Tuning a minibinder against precorrin-2 dehydrogenase

The surface our binder covers on bacterial precorrin-2 dehydrogenase is built from short strands, a serine- and glycine-containing loop, and helices rich in lysine and arginine. The starting binder has 79 residues and meets it with two helices joined by an acidic loop.

Here is the target: MAFYPLYIDLESKKCVVIGGGDVAERKVMSLIECGADVTVVSPQFTPGLARLAEEGRITATGRGYEPGDIDGATLAIVATDNNELNRQVHQEATEKNIPVNVADVPELCSFIVSSTVRRGDLVISISTSGSCPALAKHIRKRLQHAFGSEYARYCEVLKEFRAQIAGRYDEPEERKQALNRLLKSDVLDLIKEGKDGEVEERVRSCI

And here is the starting binder: GRRLSREEKEEIIEELEEILRELDEVEEKVVEEFENDDDDDDYDEDDDYEENKRFDAKMEVVHEAKRGVYRAIDAVERQ

Predicted starting complex, target first:
């Protein structure tokens, strides 16, 4: 099966999680980080989920799943160990064209959540299309080390530089050459070393 | 103020560089523990949010310490 890789804006979007255990809590935390409007449906909740609900950070519905619970959701995640329930939610989601992920049941998923490294605007997503999650996470750990926190600052520097050269050069080839000088420079090393004045000087020299 | 002699600068810089080497060793240990973590993680490709943040937090502490030492070396060289 071939998945189409994309990034989806979940800010203030309704997302429904079916399940109240540790796996459900992990999925909820990931959705909250994206600014999603999360509703969790389960007869019981971990202390962490209960606390999030008490703080008003999620909506918790303390009962079992009922048809219609995913209505209006941008996406749904099912994190239960009940196979009959998993298939029921999958069927309803399919009929309603709601993207659904059933944790650890690839054949019931219409989308997957990849392993991800985020450094400001830089996002690296790794997927084996669900065939080997451990491999995706293994690769993610190496990339998380190789692309450290300095890349958040680097992206900011590049964004500002692109704005500066757009005002400086009319010709696309000149802008491309200027950008290449910065990308091939030691600016990233200077950021790693905290040499803020030298970063500014080096950026100027690339214009 | 009084400027440092060349010999005084060299001595201080050597000590600061030793601190950098020690921080490199800490960094390598944090990375090794993270990359060699053999959790049974074949559940799905979605990440453990807290585990990822914990690694990044450890690395930021080490990297901030290293940045401080690099700035100290620069300050000594300007004396």
């Amino acid at each position: 099966m071939a998945f189409y890789p994309l990034y989806i804006d979940l800010e203030s979007k309704k997302c429904v999680v079916i399940g109240g255990g540790d796996v459900a809590e992990r999925k909820v935390m990931s959705l909250i980080e994206c600014g999603a409007d999360v509703t969790v449906v389960s007869p019981q909740f971990t202390p962490g989920l209960a606390r999030l609900a008490e703080e008003g950070r999620i909506t918790a519905t303390g009962r079992g799943y009922e048809p219609g619970d995913i209505d209006g959701a941008t996406l749904a995640i099912v994190a239960t160990d009940n196979n009959e329930l998993n298939r029921q939610v999958h069927q309803e989601a399919t009929e309603k064209n709601i993207p659904v992920n059933v944790a650890d049941v690839p054949e019931l998923c219409s989308f997957i959540v990849s392993s991800t490294v985020r450094r400001g605007d830089l996002v690296i997503s790794i997927s084996t299309s669900g065939s080997c999650p451990a491999l995706a996470k293994h690769i993610r750990k190496r990339l998380q080390h190789a692309f450290g926190s300095e890349y958040a600052r680097y992206c900011e520097v590049l964004k500002e530089f692109r704005a500066q050269i757009a005002g400086r050069y009319d010709e696309p080839e000149e802008r491309k050459q200027a950008l290449n000088r910065l990308l091939k420079s030691d600016v990233l090393d200077l950021i790693k070393e905290g040499k803020d004045g030298e970063v500014e000087e080096r950026v100027r020299s690339c214009i | 103020g009084r400027r440092l002699s060349r010999e005084e600068k060299e001595e201080i810089i050597e000590e600061l560089e030793e601190i950098l080497r020690e921080l490199d060793e800490v960094e390598e240990k944090v990375v090794e523990e993270f990359e060699n973590d053999d959790d049974d993680d074949d559940y799905d490709e979605d990440d453990d949010y807290e585990e990822n943040k914990r690694f990044d937090a450890k690395m930021e502490v080490v990297h901030e310490a290293k940045r401080g030492v690099y700035r100290a070396i620069d300050a000594v060289e300007r004396q």

All the structures and effects we discuss come from computation, not from experiment. Mutations are always in the binder, and the partners they contact are the target's. Each candidate is built on the current lead and compared with it.

We begin with Asp39→Val + Tyr43→Asp + Asp44→Glu, which is predicted to stabilize the complex. The pose shifts. Asp44 pairs with target Lys27, but Glu44 takes over a niche from binder Glu45, hydrogen bonding to target Ser127, Thr128 and the Gly130 backbone. Val39 gains contact with Ala134, Lys137 and Lys141, while Asp43 trades the tyrosine's packing for a backbone hydrogen bond to Lys137. We cannot divide the credit, and all three mutations go forward.

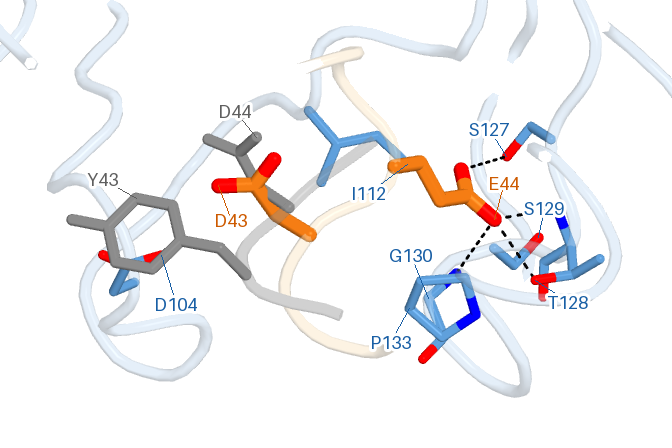
Asp44→Glu and Tyr43→Asp, with old side chains gray and new ones orange, near target Asp104, Ser127 and Thr128 in blue. These views use one predicted model apiece and draw its polar contacts as dashes; the description keeps to bonds found in a majority of the models.

Phe34→Asp + Asp40→Asn + Asp43→Glu gives a predicted loss. Position 34 gains a hydrogen bond to target His145 but no longer lies against Gln144, and position 43 loses its bond to Lys137. The pose moves too, so the cost may be spread out.

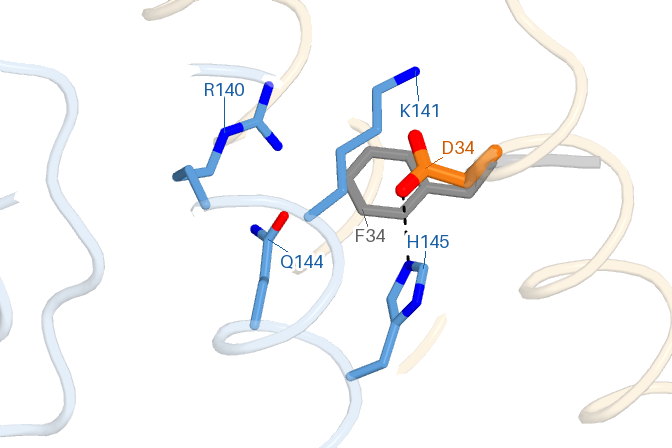
Phe34→Asp beside target Lys141, Gln144 and His145.

Phe34→Tyr + Glu44→Tyr + Glu45→Asp is predicted to destabilize the complex. Tyr34 adds a hydrogen bond to target Arg140, but Tyr44 abandons the network around Ser127, and Asp45 loses the backbone pairing with Val113. A ring probably cannot replace a carboxylate among those closely spaced hydrogen bond donors.

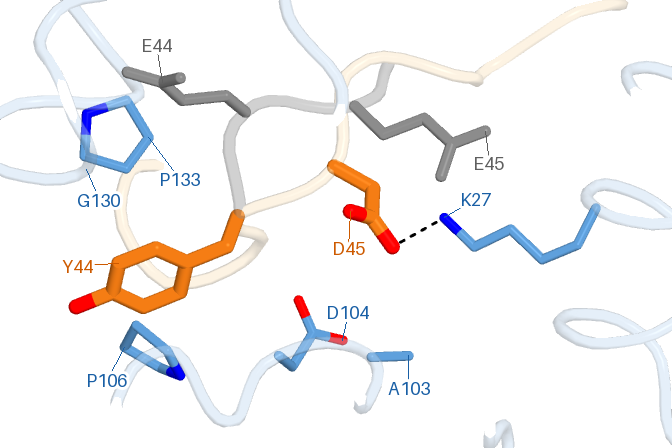
Glu44→Tyr and Glu45→Asp near target Lys27, Asp104 and Pro133.

With Glu35→Asn + Glu44→Tyr + Asp47→Trp, we get a predicted loss. Tyr44 rests against target Pro106 and Gly130 without the glutamate's hydrogen bonds. Asn35 drops the bond to His145, and Trp47 reduces a salt bridge with Arg26 to simple contact.

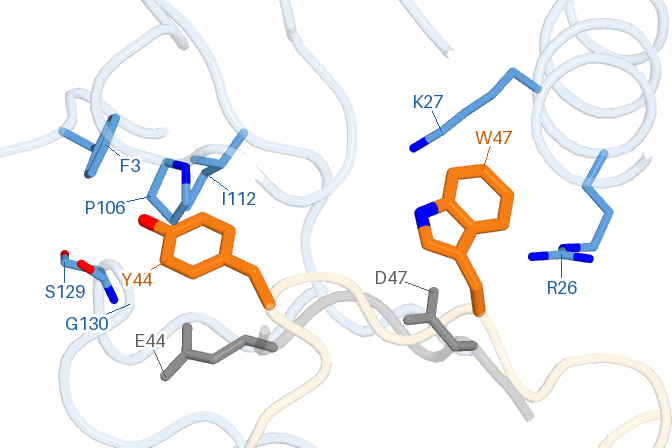
Glu44→Tyr and Asp47→Trp near target Arg26, Pro106 and Gly130.

Next comes Asp43→Val + Glu44→Gln + Glu45→Leu, predicted to destabilize the complex. Glutamine is about the size of glutamate, yet it leaves the niche for target Lys27 and Asp104, which suggests that charge matters there. Leu45 also gives up its predecessor's salt bridge to Lys27.

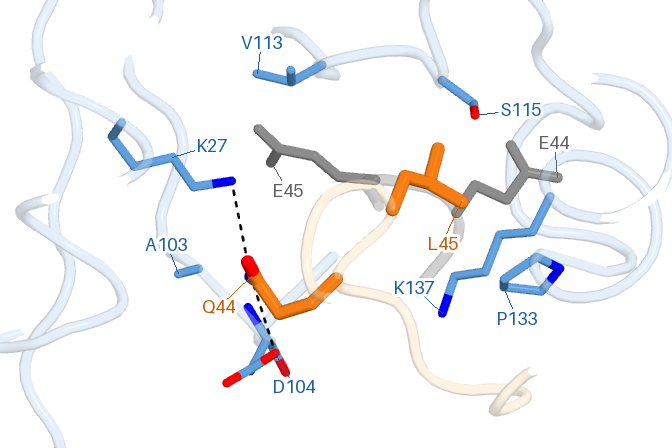
Glu44→Gln and Glu45→Leu near target Lys27, Asp104 and Ser115.

Glu44→Arg + Glu51→Leu + Phe55→Trp is a predicted loss. In a shifted pose, Arg44 exchanges the niche for a salt bridge with target Asp104, close to the positive charges of Arg26 and Lys27. Leu51 loses a bridge to Lys141, and Trp55 only grazes Gln144, where phenylalanine sits against both Gln144 and His145.

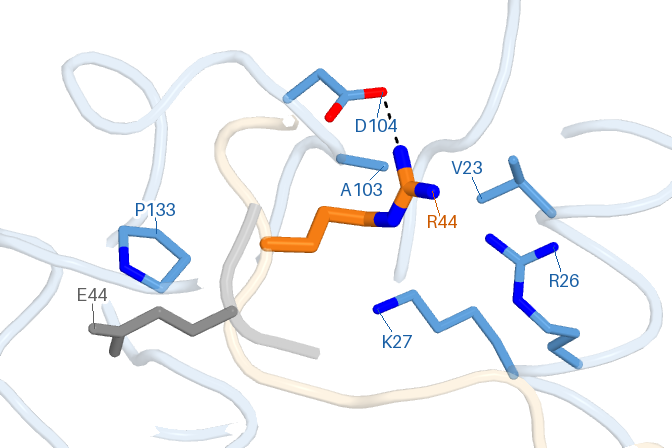
Glu44→Arg among target Arg26, Lys27 and Asp104.

Glu45→Thr + Phe55→Tyr + Asp56→Arg is predicted to destabilize the complex greatly. The binder cannot be placed reliably, so we have no new contacts to read. Removing the acids that pair with target Lys27 and Arg119 is a plausible cause.

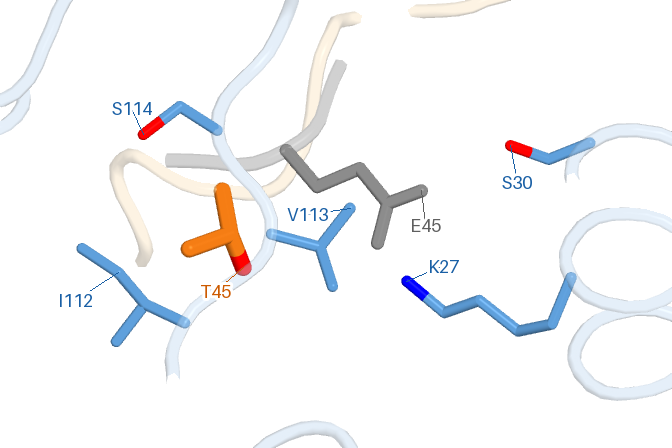
Glu45→Thr near target Lys27 and Val113.

For Phe34→Leu + Asp38→Leu + Glu44→Lys, the predicted loss is large, and the binding arrangement is uncertain. Lysine cannot accept the hydrogen bonds that glutamate takes from the target loop, which may be part of the reason.

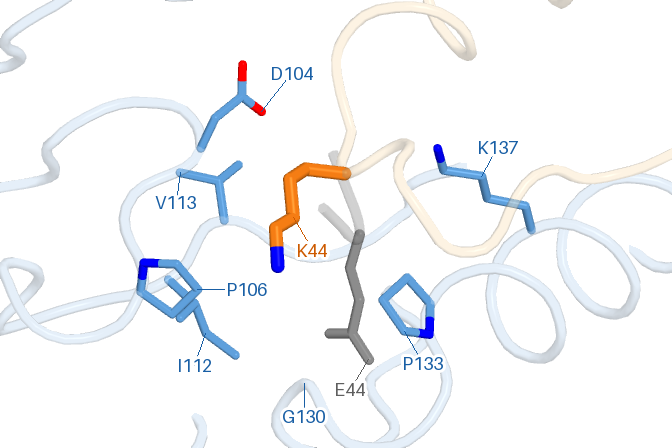
Glu44→Lys, laid onto the current lead's pose, near target Asp104, Gly130 and Pro133.

Asp42→Phe + Asp43→Trp + Asn52→Glu brings a predicted loss. Glu52 turns a hydrogen bond with target Arg140 into a salt bridge. However, the pose shifts and both loop positions lose their links to Lys137, with Phe42 just brushing Pro133 and Trp43 leaning on Asp104 and Pro106.

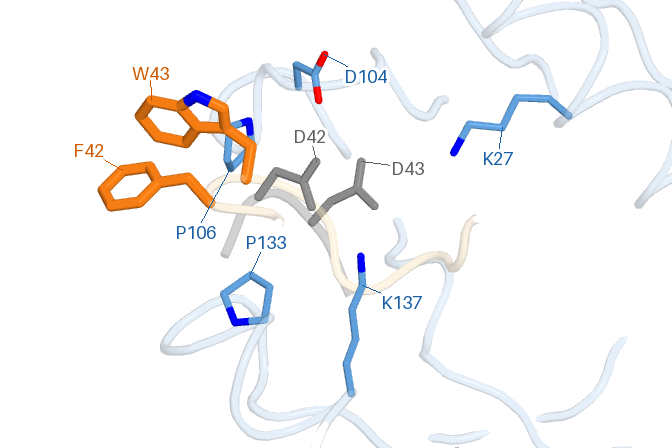
Asp43→Trp and Asp42→Phe near target Asp104, Pro106 and Pro133.

Glu45→Asp + Asp47→Lys + Asp74→Val leaves predicted stability essentially unchanged. Here Asp45 keeps both the bridge to target Lys27 and the backbone pairing with Val113. Lys47 swaps a bridge with Arg26 for one with Asp104, and position 74 has little contact to lose. We keep the current lead.

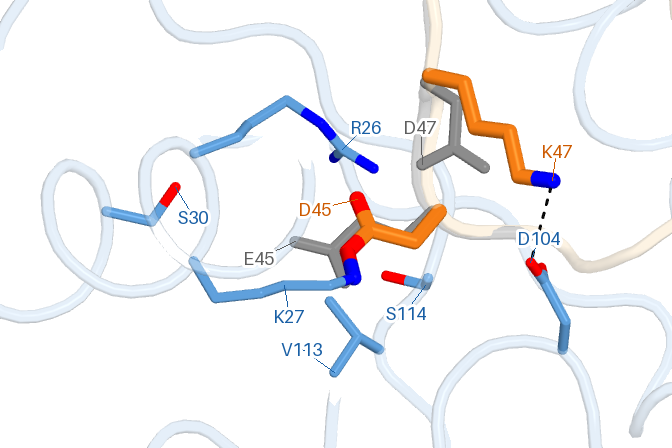
Glu45→Asp and Asp47→Lys near target Arg26, Lys27 and Asp104.

Asp40→Gln + Glu44→Tyr + Asp47→Arg is predicted to destabilize the complex strongly. Gln40 keeps its backbone bond to target Lys137, and Arg47 pairs with Asp104. But Tyr44 forfeits the hydrogen bond network, and neighboring binder Glu45 loses its pairing with target Val113, so the disruption seems to spread along the loop.

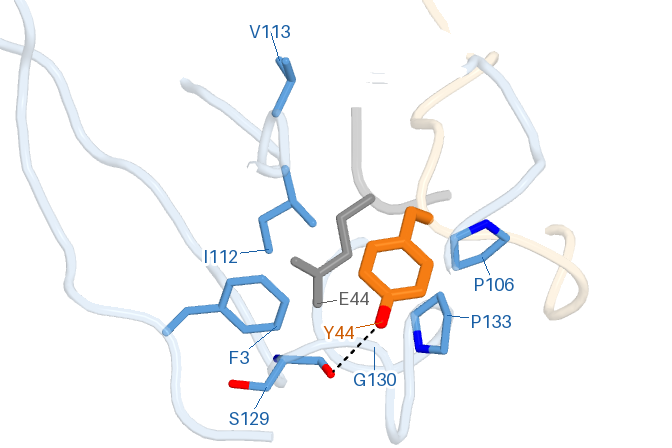
Glu44→Tyr near target Pro106, Ile112 and Gly130.

Now take Asp38→Ser + Asp41→Glu + Asp42→Pro, a predicted loss. Glu41 lets go of the target's Ala134 backbone, and Pro42 replaces a bridge to Lys137 with contact against Pro133 and Ala134. The pose shifts and nearby backbone bonds to Lys137 disappear, perhaps because proline restricts the loop's shape.

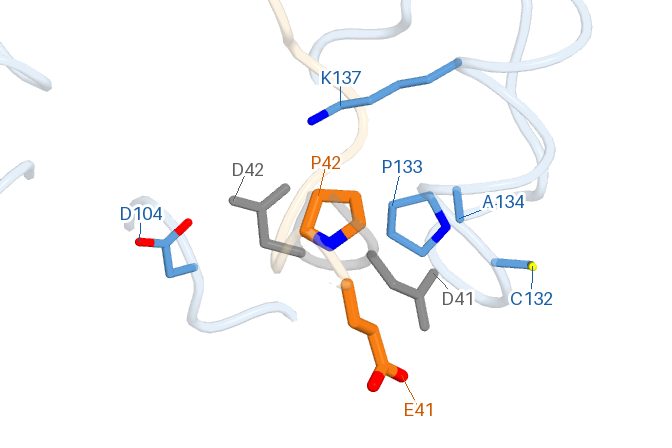
Asp42→Pro and Asp41→Glu near target Pro133, Ala134 and Lys137.

Phe34→Glu + Glu44→Val + Tyr70→Gly produces a large predicted loss. No dependable arrangement emerges. The mutations remove the rings lying against target Lys141 and Glu193 along with the carboxylate in the niche, and any of these could matter.

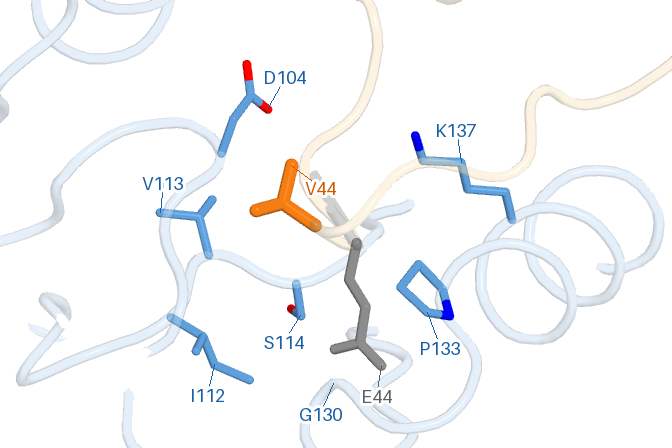
Glu44→Val near target Ser114, Gly130 and Pro133.

Phe34→His + Asp56→Glu + Arg67→Lys is predicted to stabilize the complex. His34 keeps a ring against target Lys141 and adds a hydrogen bond to Gln144. Glu56 retains the links to Arg119 and Gln144, and Lys67 covers Lys192 through Gly194 as arginine does. Elsewhere some contacts go, but binder Asp47 and Asp48 gain bridges to target Lys137 and Arg140, so the benefit may be partly indirect. This becomes the current lead.

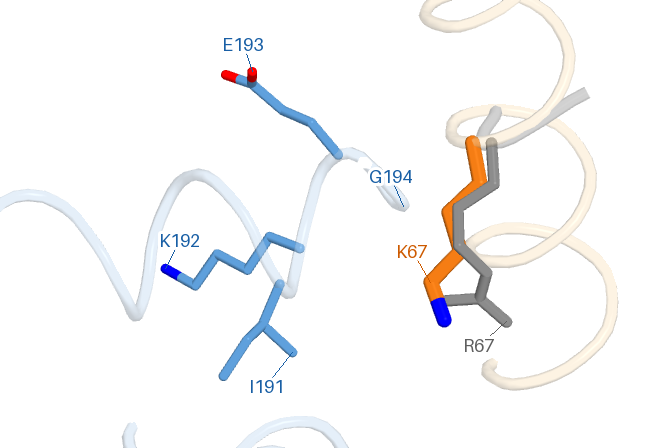
Arg67→Lys beside target Lys192, Glu193 and Gly194.

From Asp38→Asn + Phe55→Tyr + Arg78→Lys we get a predicted gain, which the contacts do not explain. Asn38 loses a faint touch on target Lys141, Tyr55 meets Gln144 more lightly than phenylalanine, and position 78 has no lasting partner either way. All three mutations are carried forward.

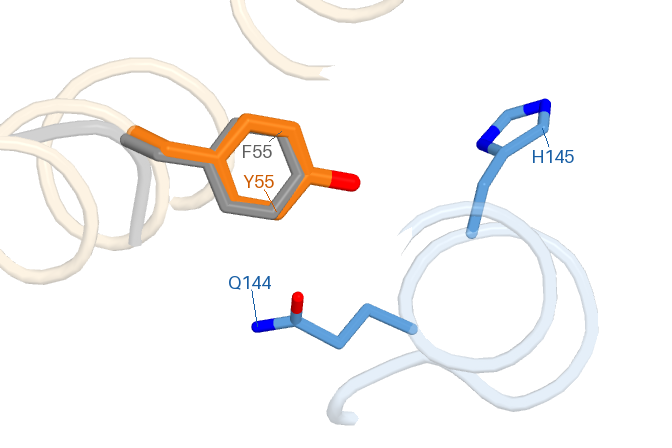
Phe55→Tyr beside target Gln144 and His145.

Asp41→Trp + Asn52→Glu + Glu56→Ser is predicted to destabilize the complex severely. Trp41 lies against target Ala134 and Lys137 but lacks the aspartate's hydrogen bond, and the short Ser56 reaches neither Arg119 nor Gln144. A new bridge from Glu52 to Arg140 apparently cannot compensate.

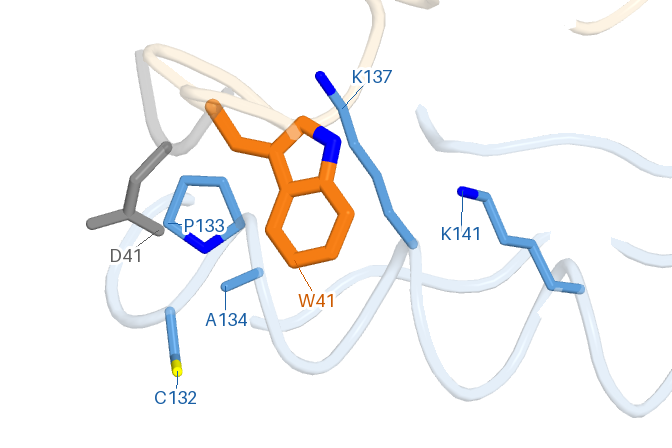
Asp41→Trp near target Ala134 and Lys137.

His34→Pro + Glu44→Leu + Tyr55→Leu gives a large predicted loss, with no trustworthy placement of the binder. We can only infer that proline disturbs the first helix, or that Leu44 leaves the target's polar niche unsatisfied.

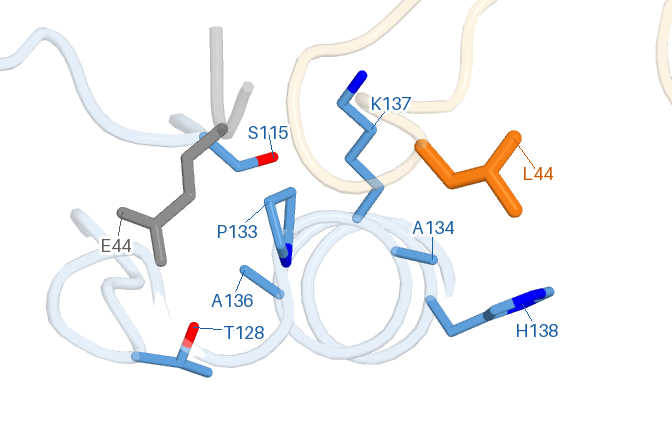
Glu44→Leu, laid onto the current lead's pose, near target Ser115, Thr128 and Pro133.

His34→Tyr + Lys67→Arg + Tyr70→Phe comes out as a predicted loss. Tyr34 adds a hydrogen bond to target Arg140, and positions 67 and 70 keep their partners. Binder Asp37 loses a bridge to target Lys141, but binder Glu51 gains one, so the contacts offer no clear reason.

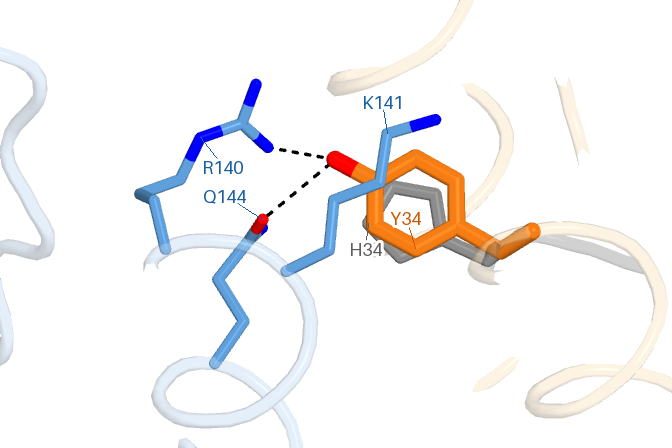
His34→Tyr beside target Arg140, Lys141 and Gln144.

The best design therefore carries Phe34→His + Asp38→Asn + Asp39→Val + Tyr43→Asp + Asp44→Glu + Phe55→Tyr + Asp56→Glu + Arg67→Lys + Arg78→Lys. It shows a large predicted gain over the start, with a confidently modelled interface.

Here is its sequence: GRRLSREEKEEIIEELEEILRELDEVEEKVVEEHENDNVDDDDEEDDDYEENKRYEAKMEVVHEAKKGVYRAIDAVEKQ

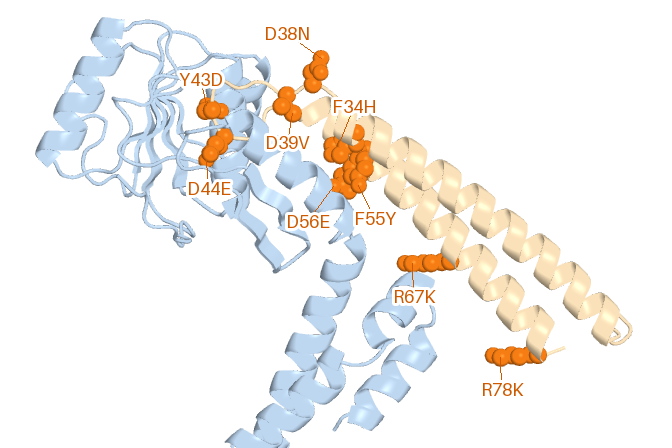
The whole final complex, with the target pale blue, the binder pale orange and the mutated side chains as orange spheres.

So what does this target want? The predictions favor an acidic binder loop with glutamate at position 44, hydrogen bonded to target Ser127 through Gly130. Around it, they favor acids at 45 for target Lys27 and at 46 and 48 for Arg140, with valine at 39 and aspartate at 41 against Ala134. On the binder's helices, they favor histidine at 34 against target Lys141 and Gln144, and an acid at 56 facing Arg119, while Lys67 and Tyr70 cover the patch around Glu193.

They disfavor aromatic, aliphatic, amide or basic replacements at 44, bulky rings or proline within 41 to 43, and removing the charge at 45 or 56. Because every candidate combines mutations, each of these preferences remains an inference.